Biochemist: What surface does this minibinder cover on its target, the head-closure protein?

Structural biologist: Mostly beta strands, against which the 74-residue binder lays two helices and their connecting loop. All the structures and outcomes here come from computation, not from measurement.

Biochemist: The target sequence is: MAVKQYPYKLKALIHSEGYFDQSTAEWTGGTSEWVDFGFCRDEGSTSKKQTEDGEFYIQTSVIYAPKSIKNIDKGTKVQVWDGDALRLEGNVVNFVKDQLHARIWL

The starting binder is: SERLRRQYQELRQFYEENLRYQRQLRRRLRRLRQQGAPEPHQRYVERQLENAREAKESLEEQLEALEEMIEREQ

Predicted structure:
């Protein structure tokens, strides 16, 4: 079985800016929705884990995605899914595109 | 290790960029309020600022842990 470059699904919690709908005379939008951002692969750097009240750890994670991915603002909450299993959730620390891929630090 | 120090410097730069980004958002929010912009426009910027604050907190936690790990290796 060949290993997929981007085997996981990336989702981001996107806040929309509202607007005044002149046809209804009401404000519309201004909501938050989880939006599918396509496929990705996460890689983590994990140090000692804090478990059961006594130990501590860091996790620094980088998500790789195709460079065609839509831009993601700093602070956006994102999730990485393997099917129905949540692998990772965090707020975007930085987002950079280069010639090969997009990188998202959490 | 050298890997930990590189991670620390990288996250430190992201932290400084986050602080600059928050200042930019605060200036934008101040302008919107002075201009009497509609409340949803102000709330949109407020949400962006809150998101940036959450990312800053994550960076602070990671930097603090990296500092401790680097000290233990010394």
């Amino acid at each position: 079985m060949a290993v997929k470059q981007y085997p996981y699904k990336l989702k981001a919690l996107i806040h929309s800016e509202g607007y005044f709908d002149q046809s209804t005379a009401e404000w519309t939008g201004g909501t938050s929705e989880w939006v599918d951002f396509g496929f990705c692969r996460d890689e983590g750097s994990t140090s000692k884990k804090q478990t059961e009240d006594g130990e501590f750890y860091i996790q620094t994670s980088v998500i790789y995605a195709p460079k065609s991915i839509k831009n993601i603002d700093k602070g956006t909450k994102v999730q990485v899914w393997d099917g129905d299993a949540l692998r990772l959730e965090g707020n975007v620390v930085n987002f950079v595109k280069d010639q090969l891929h997009a990188r998202i630090w959490l | 290790s050298e890997r930990l120090r590189r991670q620390y410097q990288e996250l430190r730069q992201f932290y400084e960029e986050n602080l600059r980004y928050q200042r930019q958002l605060r200036r934008r929010l101040r302008r919107l309020r002075q201009q009497g912009a509609p409340e949803p426009h102000q709330r949109y910027v407020e949400r962006q600022l809150e998101n940036a604050r959450e990312a800053k907190e994550s960076l602070e936690e990671q930097l603090e842990a990296l500092e401790e790990m680097i000290e233990r290796e010394q």

What happens with the replacement Y21F, in the binder's first helix?

Structural biologist: Predicted binding is far weaker. Y21 rests against target K74, whereas the phenylalanine design cannot be placed reliably. Only a hydroxyl is removed, which suggests that a polar group matters beside that lysine.

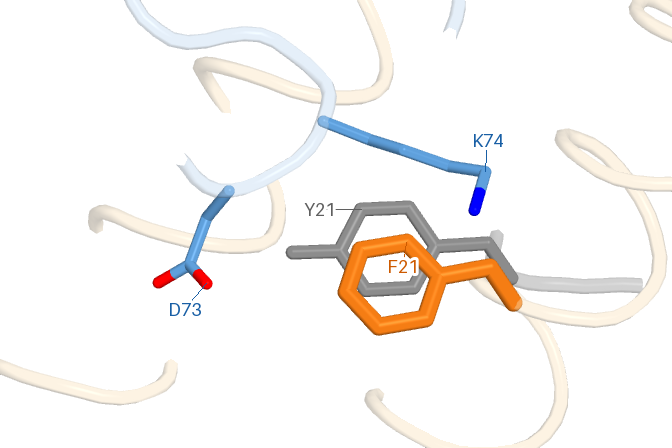
Binder Y21F near target D73 and K74, with the old side chain gray, the new one orange and target residues blue. The close-ups each come from a single predicted structure, whose polar contacts are dashed; some don't hold up in repeat predictions, and the text doesn't count them.

Biochemist: And A65G, in the second helix?

Structural biologist: It scores about level with the starting design. The alanine methyl meets target I58, while glycine only grazes I58 and K49. That contact seems to contribute little, and A65 stays.

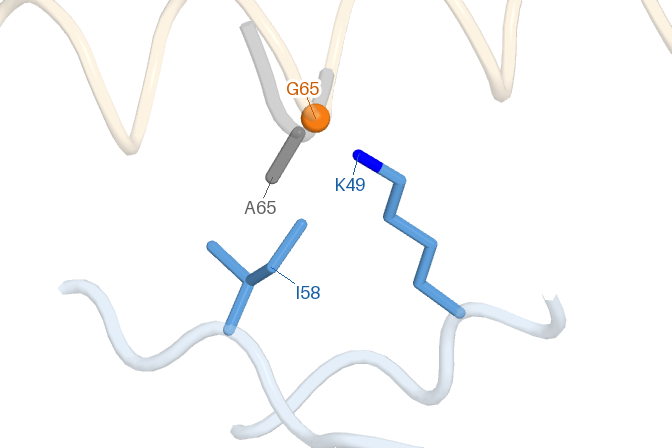
Binder A65G with target K49 and I58.

Biochemist: How does N51H fare, earlier in that helix?

Structural biologist: The calculation strongly disfavors it. N51 hydrogen-bonds to target H15 and lies against G75. With histidine, no convincing complex emerges, perhaps because the ring is too bulky there.

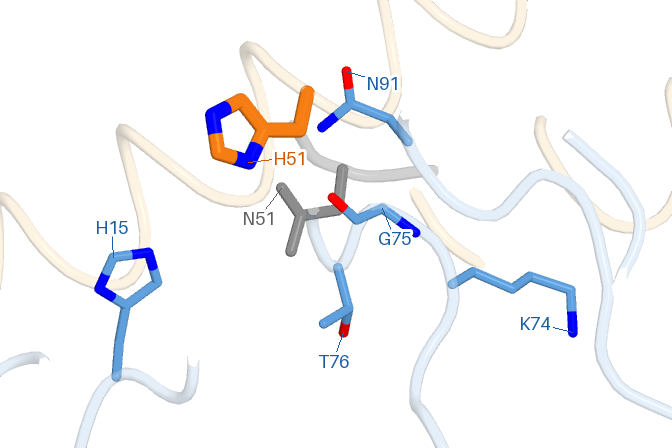
Binder N51H among target H15, G75 and N91.

Biochemist: What about L59I, also in the second helix?

Structural biologist: Computed binding is essentially unchanged. Both side chains sit against target V93, so an equally large hydrophobic group apparently does the same job. Leucine is kept.

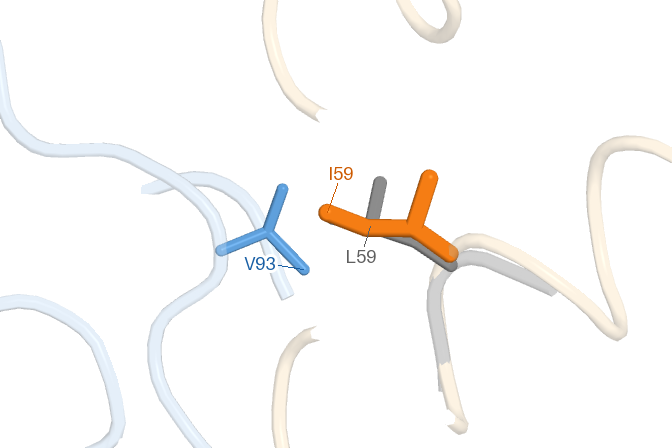
Binder L59I beside target V93.

Biochemist: And L59M?

Structural biologist: That design scores far below the start. It has no dependable placement to compare with leucine's contact on target V93. The valine may suit a compact, branched partner better than a long, flexible one.

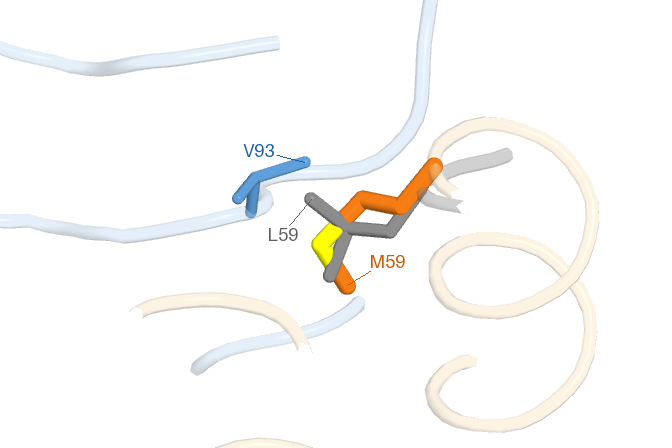
Binder L59M beside target V93.

Biochemist: What do Y21D and E68W do together, one on each helix?

Structural biologist: They outperform the start in silico, making this the best design so far. Aspartate turns the contact with target K74 into a salt bridge, and tryptophan reaches target T51 where glutamate had no lasting partner. Binder E17 also pairs with target K74, binder E54 pairs with target K77, and binder H41 hydrogen-bonds to the target's own E17. Charge pairing and added contact surface could both help, so neither replacement gets sole credit. Both carry forward.

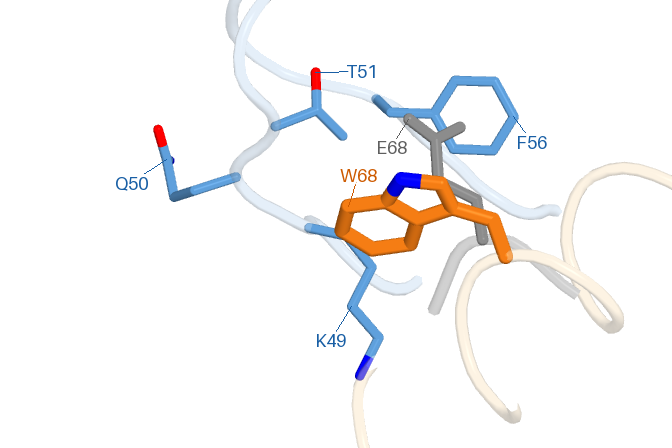
Binder E68W near target K49, Q50, T51 and F56.

Biochemist: On that background, what about H41Y with Y44F, early in the second helix?

Structural biologist: Computed binding drops sharply. H41 hydrogen-bonds to target E17 and touches W27, while Y44 lies along target H15, S16 and E17. The new design finds no trustworthy arrangement. A larger ring at 41 or the missing hydroxyl at 44 might be responsible.

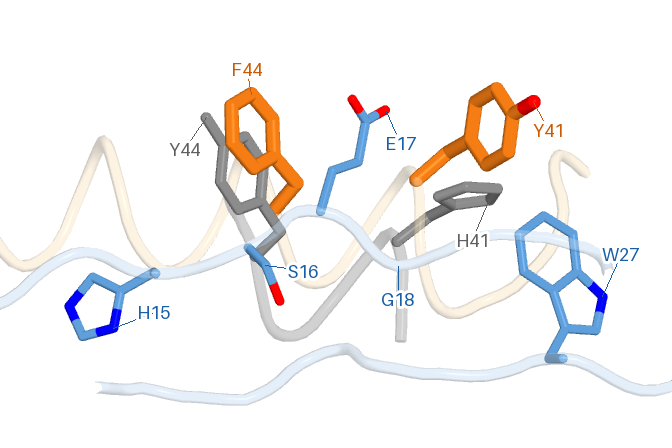
Binder H41Y and Y44F with target H15, S16, E17 and W27.

Biochemist: How about Q62S, farther along that helix?

Structural biologist: It underperforms the best design so far in silico. Glutamine hydrogen-bonds to the backbone of target L106, but serine makes no persistent contact, probably because it is too short to reach.

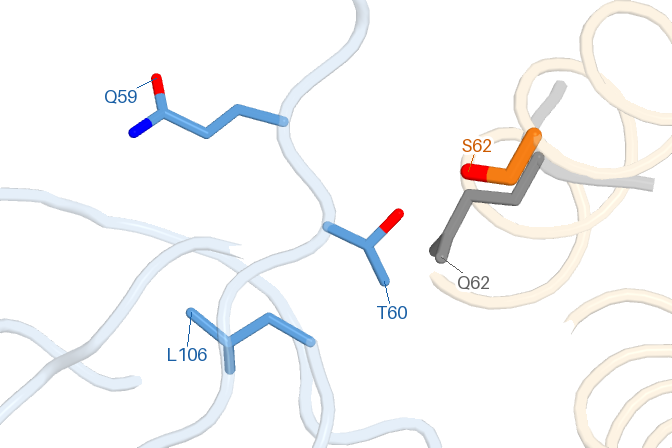
Binder Q62S near target Q59, T60 and L106.

Biochemist: And Y44F paired with L59W?

Structural biologist: Predicted binding is much weaker. Y44 covers target H15 through E17 and L59 meets target V93, but the new design's position is uncertain. Tryptophan may crowd the valine. Y44F appears in both disfavored pairs, though neither isolates its effect.

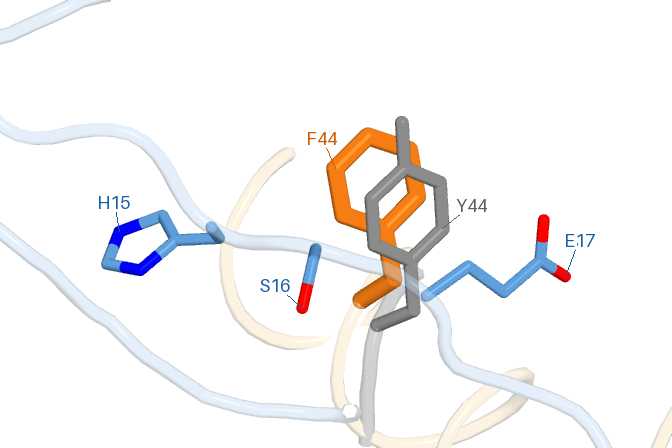
Binder Y44F, laid onto the earlier design's pose, with target H15, S16 and E17.

Biochemist: What does S58N do, midway along the second helix?

Structural biologist: It scores far below the best design so far. Serine only brushes target L106, and asparagine leaves the binder without a reliable fit. Space may be tight, but so faint a contact doesn't explain the drop.

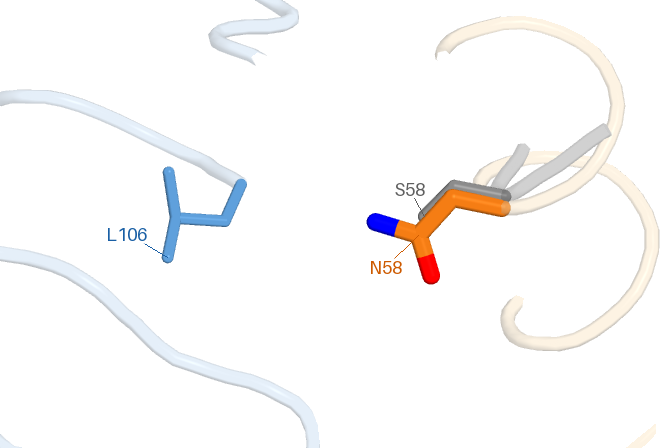
Binder S58N beside target L106.

Biochemist: What about N51H now that the binder carries D21 and W68?

Structural biologist: Again, the calculation heavily disfavors it. Here N51 touches target G75 without bonding to H15, yet histidine still yields no credible complex. That points toward size or shape, beyond the loss of a hydrogen bond.

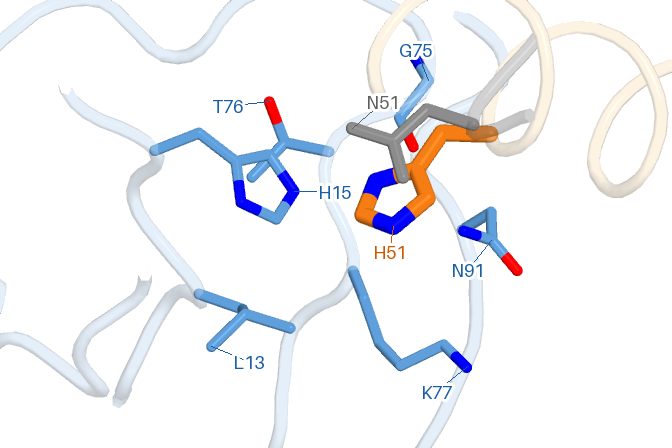
Binder N51H among target H15, G75, K77 and N91.

Biochemist: And N51D?

Structural biologist: Computed binding goes up, and D51 joins the best design so far. Aspartate keeps the contact with target G75 and restores the hydrogen bond to H15. It is about asparagine's size, and its carboxylate is plausibly a better acceptor. Elsewhere, binder R47 gains a hydrogen bond to target S32, binder F14 leaves target V93, and binder H41 loses its hydrogen bond to target E17.

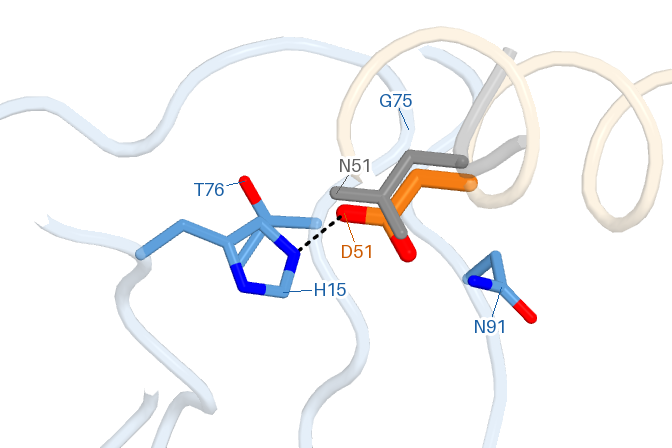
Binder N51D with target H15, G75, T76 and N91.

Biochemist: How do Y44T and L66A fare, toward opposite ends of the second helix?

Structural biologist: Together they greatly underperform in silico. Threonine keeps tyrosine's contact with target H15 but trades S16 and E17 for backbone hydrogen bonds to G30 and T31. L66 has no stable partner, and alanine merely skims target I58. The binder seems to shift: its R28 meets target E17 and its Q35 and A37 meet target W27, while its P40, H41 and D51 lose their respective contacts with target W27, E17 and G75. The new contacts apparently cannot compensate, though either replacement could be the cause.

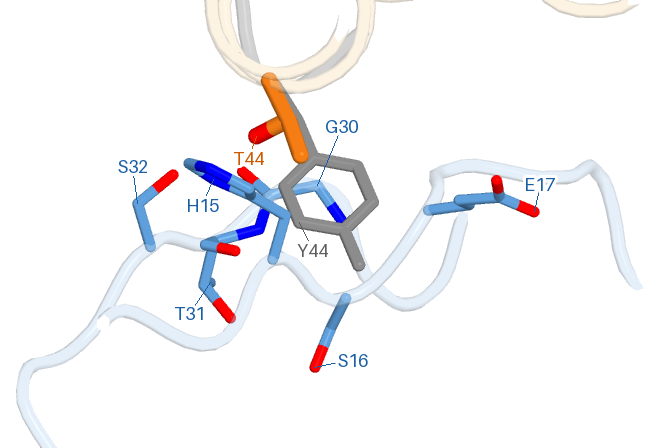
Binder Y44T, with the old binder laid onto the new pose, near target H15, S16, E17, G30 and T31.

Biochemist: And Y44Q alone?

Structural biologist: Predicted binding is weaker. Glutamine still spans target H15, S16 and E17, and adds a hydrogen bond to the H15 backbone. However, binder P40 loses target W27, and binder R47 loses its bond to target S32. Tyrosine's broad ring may seat this whole region better.

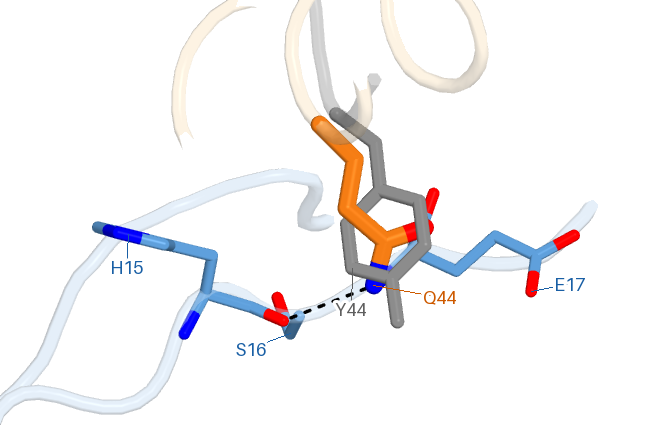
Binder Y44Q along target H15, S16 and E17.

Biochemist: What about P38D in the loop, together with A65H?

Structural biologist: The pair is strongly disfavored by the calculation. Proline rests on target W27, whereas aspartate hardly reaches W27 or F20. Histidine keeps alanine's contact with target I58, adds K49 and hydrogen-bonds to S47. Trading a rigid, nonpolar ring for a charge beside tryptophan is a plausible cost, but the histidine cannot be cleared.

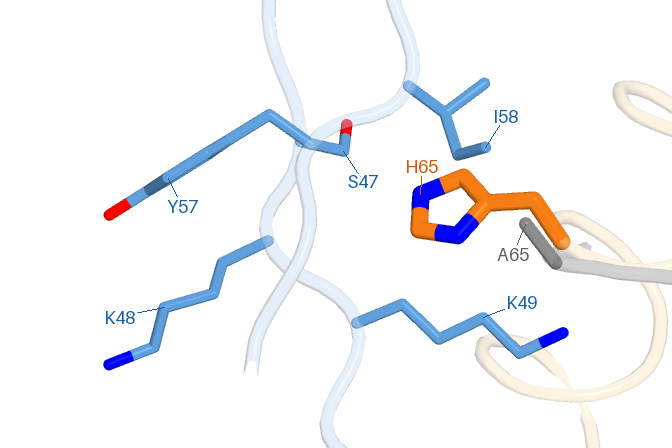
Binder A65H near target S47, K49 and I58.

Biochemist: How does R28K do, in the first helix?

Structural biologist: It scores about the same as the best design so far. Arginine forms a salt bridge with target E17 and lysine holds no regular contact, so that bridge looks dispensable. R28 remains.

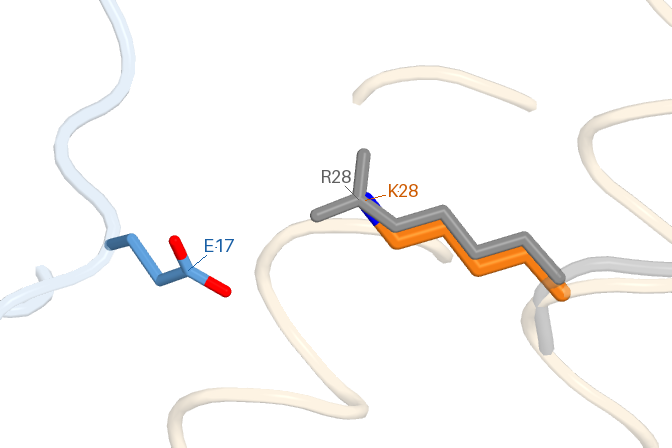
Binder R28K with target E17.

Biochemist: And A52V, in the second helix?

Structural biologist: The calculation favors it, so it is carried forward. Alanine lightly touches target G75, and valine is similarly glancing against K74 and G75. Binder A55 now settles against target N91, while binder E54 loses its hydrogen bond to that residue and its salt bridge with target K77. The helix may sit a little differently, but the contacts don't clearly explain the gain.

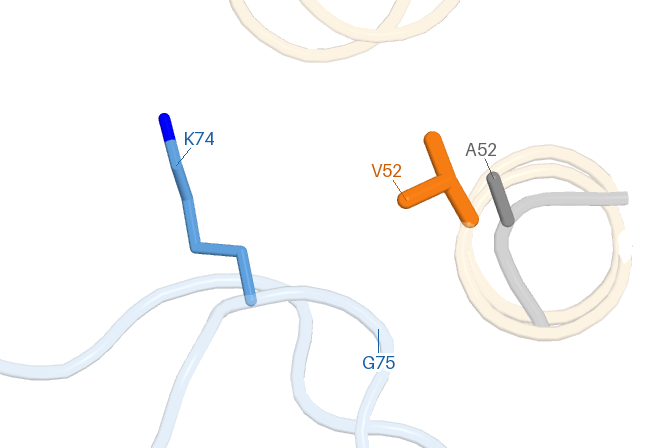
Binder A52V beside target K74 and G75.

Biochemist: What happens with D51Y?

Structural biologist: Computed binding falls steeply. Tyrosine lies against target H15 and G75 but lacks aspartate's hydrogen bond. Binder E54 and A55 come away from target N91, although binder Q62 and W68 gain contacts with target T60 and K48, respectively. As with histidine, a ring seems too large here.

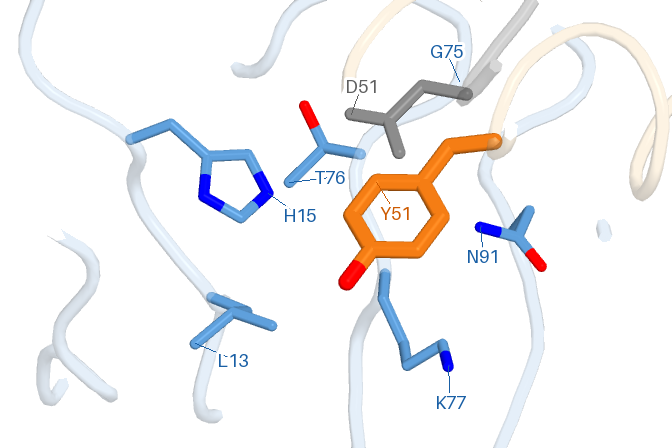
Binder D51Y among target H15, G75 and N91.

Biochemist: Which design is best overall?

Structural biologist: The one combining Y21D, N51D, A52V and E68W. Its predicted binding is far stronger than the starting design's, and its interface is modelled with confidence.

Its sequence is: SERLRRQYQELRQFYEENLRDQRQLRRRLRRLRQQGAPEPHQRYVERQLEDVREAKESLEEQLEALEWMIEREQ

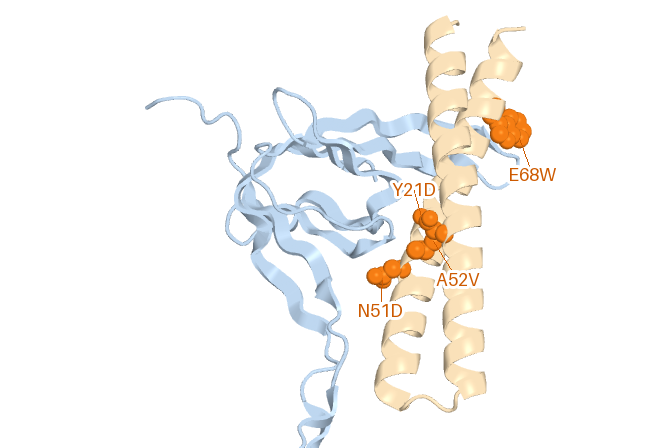
The final complex, with the target pale blue, the binder pale orange and side chains that differ from the start as orange spheres.

Biochemist: So what does this target want from a binder?

Structural biologist: The predictions favor a small hydrogen-bond acceptor at binder position 51, preferably aspartate, facing target H15, with valine next door at 52. They also favor aspartate at 21 and tryptophan at 68 as a pair. In the final model, binder D21 and E17 both engage target K74, and binder W68 leans on target K49.

Around those, they favor keeping tyrosine at 44 along target H15 through E17, leucine or isoleucine at 59 against target V93, and glutamine at 62 to reach the backbone of target L106. Binder P38 and H41 beside target W27 also look worth keeping, though that evidence comes from paired replacements. The calculation argues against rings at binder position 51, phenylalanine at 21, asparagine at 58, methionine at 59 and shortening 62 to serine.